# A nanobody against UPF0102 protein DFP79_2737

An isoleucine closes the target's chain, offering a branched, oily side chain at its very tip. The target is UPF0102 protein DFP79_2737 from Marinomonas, and the site joins this tail to nearby loops, a bit of strand and a leucine-rich helix.

Target sequence: MLKLLSSFKEKKHSNKRIKSGDQAEHFAAVFLERSGLRVIGRNFHSRYGEIDIICMEGDVVVFVEVKFRKNHSRGKAIESITPSKLNKILLTAQFWIKKHKHEHSPIRFDAVTFDQTIDENSLNWFKAII

Starting nanobody: QVQLVESGGSLVQPGGSLRLSCAASGRTSSINVMGWFRQAPGKEREFVAAILLLIDRANYADSAKGRFTLSRDNTKNTVYLQMNSLKPDDTAVYYCAASENPMSSLNPDGYDYWGQGTQVTVSS

Numbering runs sequentially along each chain, with no antibody scheme. Nothing here is measured at the bench: structures and binding effects alike are computed.

At the start, the binder's CDR2 lays L52 against target I130, L54 against N87 and L91, and I55 against L90 and Q94, while R57 hydrogen-bonds to the target backbone. CDR3 reaches target P83, L86, L90 and I129. Each variant is compared with the reference, the best design so far.

## I55→W / S104→N

What happens with tryptophan in CDR2 and asparagine in CDR3? The predicted effect is negative. In the reference, binder I55 rests on target L90 and Q94 and makes a backbone hydrogen bond to Q94, while binder S104 pairs backbones with target I129. The variant cannot be placed reliably. Tryptophan may crowd the helix, but either change could be responsible.

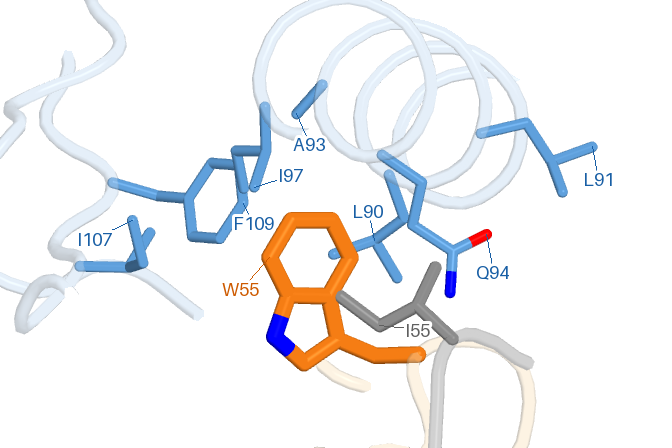
I55→W, with the old side chain gray, the new one orange, and target residues including L90, L91 and Q94 blue. Each close-up shows one of several predicted models, with close polar atoms joined by dashes; the text follows the consensus of the predictions, so the two can differ.

## P102→I

How does isoleucine do in place of this CDR3 proline? The predicted effect is positive, and the variant becomes the reference. Binder I102 keeps proline's contacts with target L86 and L90 and adds I130, while binder L52 and L54 both settle onto target L90. The branched hydrocarbon seems to bridge helix and tail.

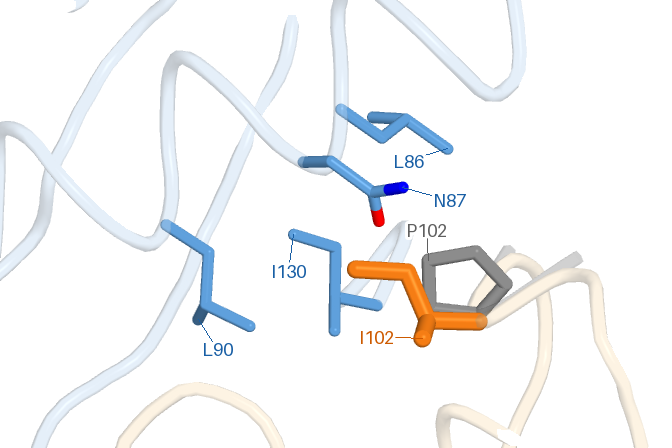
P102→I beside target L86, N87, L90 and I130.

## N32→T / I55→Q

What about threonine in CDR1 with glutamine in CDR2? Together they have a strongly negative predicted effect. Binder N32 only grazes target N87, whereas I55 lies against target L90 and Q94. A polar amide may suit that leucine poorly, but no dependable pose emerges and neither change is isolated.

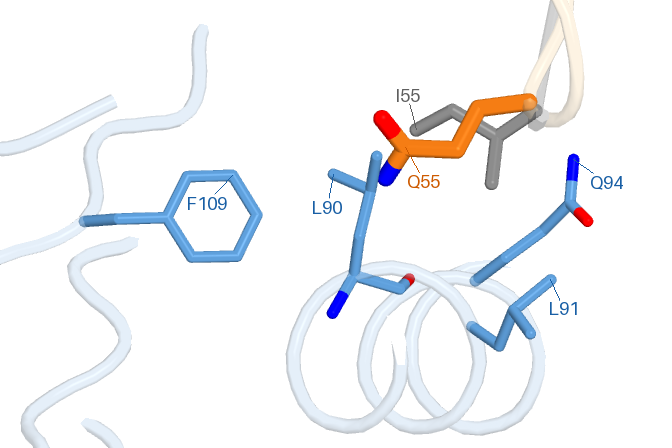
I55→Q, overlaid on the reference pose, near target L90, L91 and Q94.

## L52→G

What if this CDR2 residue has no side chain? The predicted effect is sharply negative. Binder L52 touches target L90 and I130, and with glycine the binding arrangement becomes uncertain. Lost hydrophobic packing, a looser loop or both could explain it.

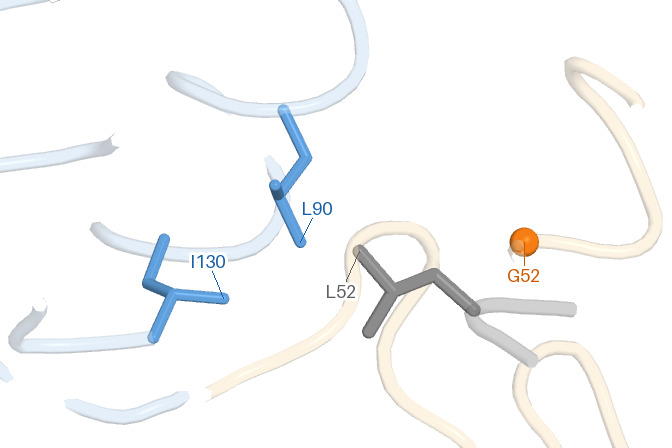
L52→G beside target L90 and I130.

## S104→F / S105→I

Suppose two CDR3 serines become hydrophobic: what follows? The predicted effect is positive, and both changes join I102 in the reference. Binder F104 keeps the backbone hydrogen bond with target I129 and now also packs against that residue. Binder I105 sits against target I130, which serine hardly reaches. Covering the oily tail probably helps, though the credit belongs to the pair.

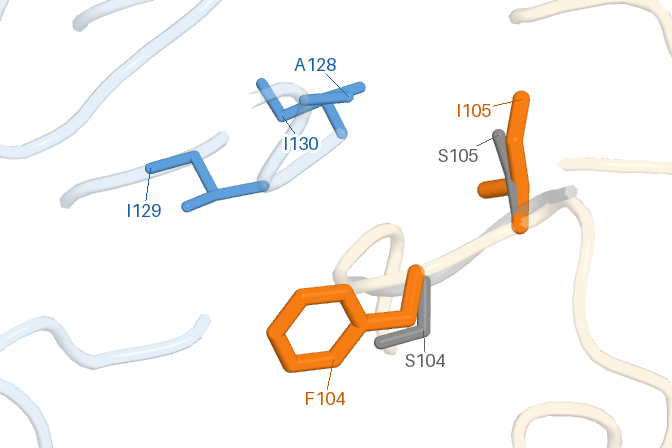
S104→F / S105→I along target A128, I129 and I130.

## F104→L / I105→V

How do smaller hydrophobic residues fare there? Their predicted effect is negative. Binder V105 still meets target I130, but L104 retains only the backbone bond to target I129. Binder M103 also loses a contact that it makes with target I81 in the reference. Thinner coverage of the tail is a plausible cause.

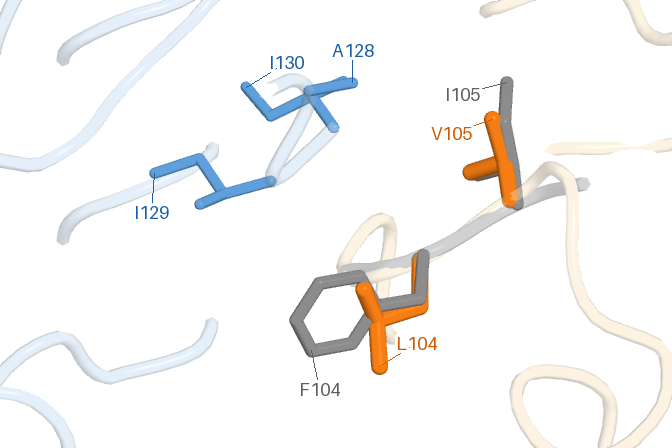
F104→L / I105→V along target A128, I129 and I130.

## I102→P / F104→A

What comes of restoring CDR3's proline and putting alanine at 104? A large negative effect is predicted, with no trustworthy pose. In the reference, binder I102 spans target L86, L90 and I130, and F104 covers target I129. Both changes probably take packing away from the tail.

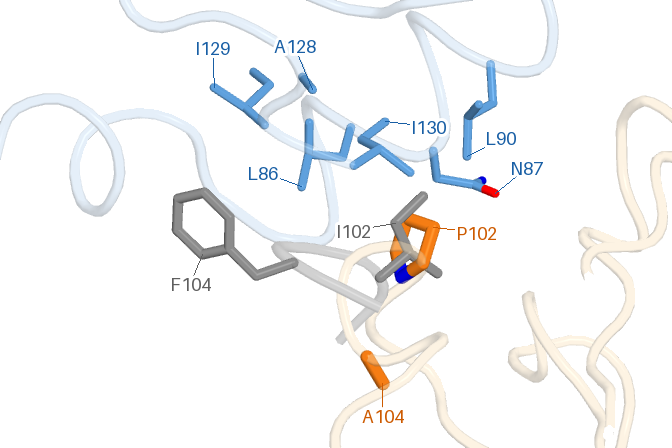
I102→P / F104→A near target L86, L90, I129 and I130.

## R57→Q

What does glutamine do in place of CDR2's arginine? Its predicted effect is strongly negative. Binder R57 hydrogen-bonds to the backbone of target E103 and S105 and leans on I107. Glutamine loses those bonds and only brushes I107, suggesting that arginine's reach and hydrogen-bond donors matter. Binder L54 also leaves target L90, and binder I55 loses its bond to target Q94.

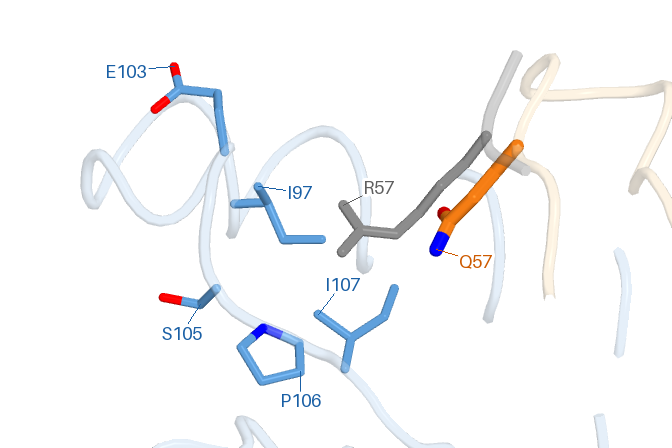
R57→Q beside target E103, S105, P106 and I107.

## N32→K / N101→Y

And if asparagines in CDR1 and CDR3 become lysine and tyrosine? The prediction is a large negative effect. Binder residue 32 still skims target N87, and 101 still rests on target P83. Binder L54 gains target L91, while binder M103 loses target I81. These modest shifts do not explain so large a drop.

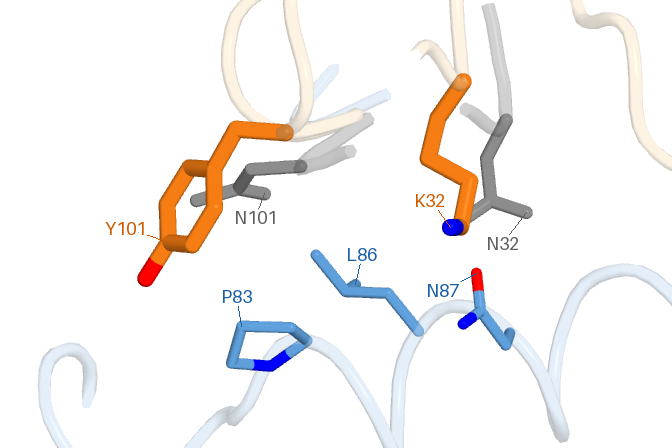
N32→K / N101→Y near target P83, L86 and N87.

## R57→F / I102→W

How does the site take aromatic rings in both CDR2 and CDR3? The predicted effect is heavily negative, and the pose is unresolved. Phenylalanine's side chain cannot replace arginine's bonds to target E103 and S105. Tryptophan may also overfill binder I102's place among target L86, L90 and I130.

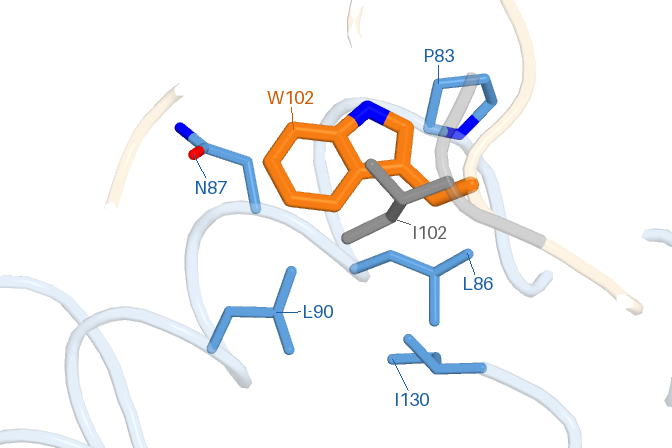
I102→W among target P83, L86, L90 and I130.

## N101→S

What if this CDR3 asparagine shortens to serine? The change has a negative predicted effect. Binder N101 packs against target P83, which serine scarcely reaches. Binder L54 and M103 also lose target L90 and I81 respectively, so asparagine may help seat the wider interface.

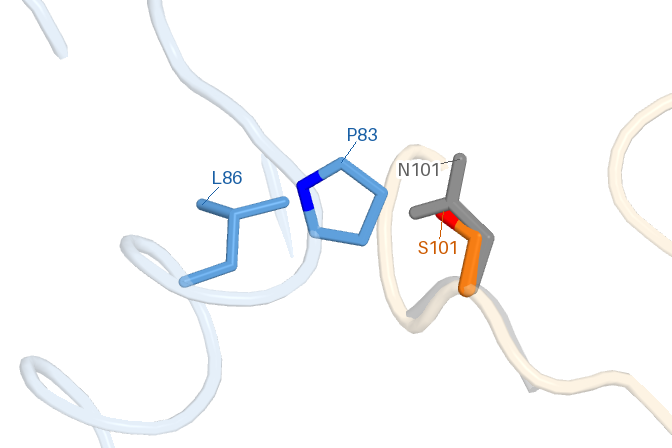
N101→S beside target P83 and L86.

## N32→L

What does leucine do at CDR1's edge of the interface? The effect is predicted to be negative. Like asparagine, it only grazes target N87, and binder M103 loses target I81. The local contacts offer no clear explanation.

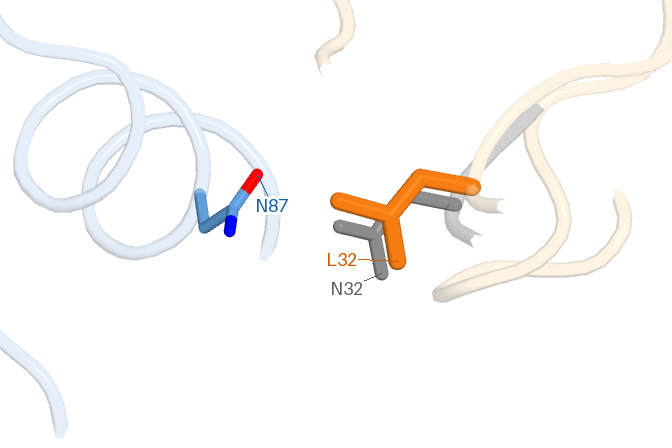
N32→L beside target N87.

## N101→D / F104→L

How does CDR3 respond to aspartate and leucine together? The predicted effect is strongly negative, leaving no reliable pose. Aspartate brings a charge where binder N101 meets nonpolar target P83, and leucine may again forfeit F104's packing on target I129. Their shares cannot be separated.

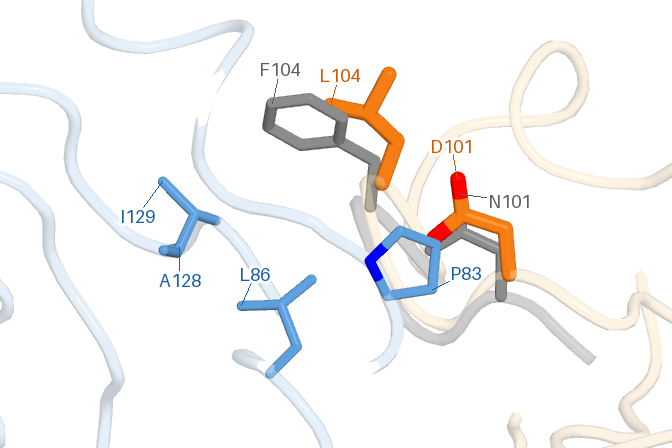
N101→D / F104→L near target P83, L86, A128 and I129.

## R57→K

What about lysine, which keeps the charge in CDR2? Its predicted effect is steeply negative. It preserves arginine's packing on target I107 but loses the bonds to the backbone of target E103 and S105. Charge alone apparently cannot replace the flat guanidinium group and its spread of donors.

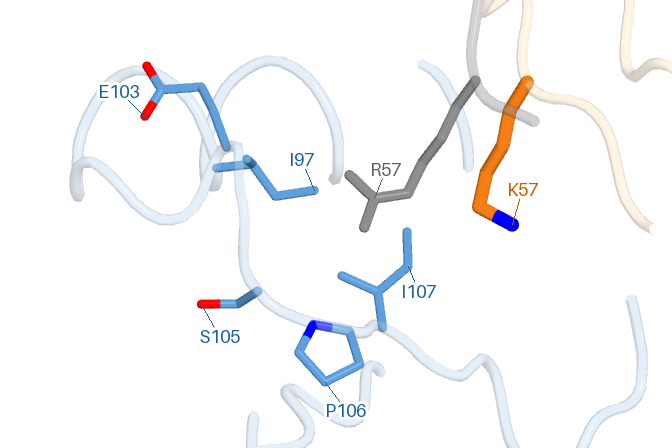
R57→K beside target E103, S105, P106 and I107.

## R57→Y / I105→A

Where does tyrosine in CDR2 lead, paired with alanine in CDR3? It leads to a negative predicted effect. Binder Y57 still packs on target I107 and bonds to its backbone in place of E103 and S105. Binder A105 nearly loses target I130, and binder L54 trades target L90 for L91. The substitute hydrogen bond may explain why the drop is milder than with other arginine replacements.

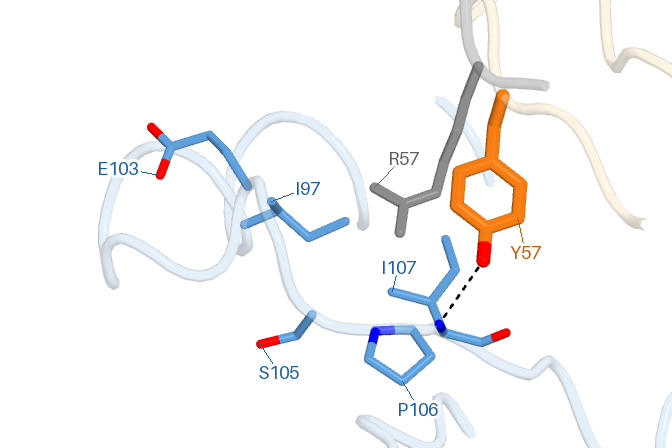
R57→Y beside target E103, S105, P106 and I107.

## L54→F / N101→D

What of phenylalanine in CDR2 with aspartate in CDR3? The pair's predicted effect is strongly negative. In the reference, binder L54 lies on target N87 and L90, and N101 on target P83, but the variant finds no convincing placement. Bulk against the helix or the added charge could be at fault.

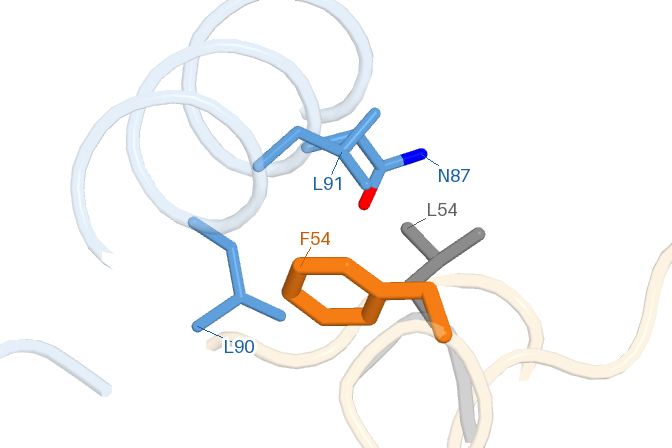
L54→F, overlaid on the reference pose, near target N87, L90 and L91.

## F104→M

How does methionine compare with CDR3's phenylalanine? The predicted effect is about neutral, and the reference stays. Binder M104 keeps both the backbone bond and the packing with target I129, so a ring seems unnecessary. Binder M103 loses target I81 here too, suggesting that this loss alone does not explain earlier drops.

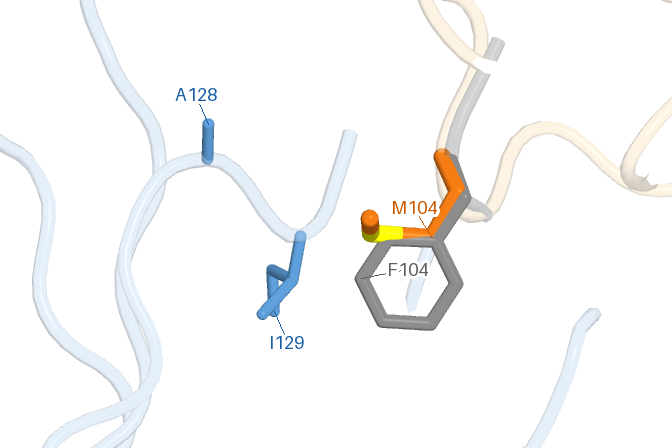
F104→M beside target A128 and I129.

## What this target wants

The best design carries P102→I / S104→F / S105→I. Its predicted effect relative to the start is strongly positive, and its interface is modelled with moderate confidence.

Final nanobody: QVQLVESGGSLVQPGGSLRLSCAASGRTSSINVMGWFRQAPGKEREFVAAILLLIDRANYADSAKGRFTLSRDNTKNTVYLQMNSLKPDDTAVYYCAASENIMFILNPDGYDYWGQGTQVTVSS

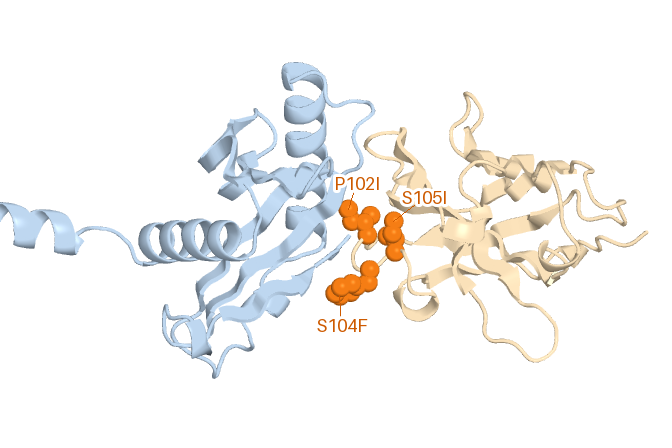
The whole final complex, with the target pale blue, the binder pale orange and the changed side chains as orange spheres.

The predictions favor a hydrophobic surface running from the target's helix to its tail. Binder L52, L54 and I55 supply aliphatic packing around target L90, while binder I102 links target L86 and L90 to I130, and binder M103 meets target I81 and L86. At the tail, they favor phenylalanine or methionine at binder 104, backbone-bonded to target I129, alongside isoleucine at 105.

Among the binder's polar residues, they favor arginine at 57, bonding to the backbone of target E103 and S105, and asparagine at 32 and 101. They argue against stripping the side chain from 52, shortening 101 or treating lysine as arginine's equal. On the weaker evidence of paired changes, they also discourage bulky aromatics along the helix, aspartate at 101 and smaller side chains against the tail.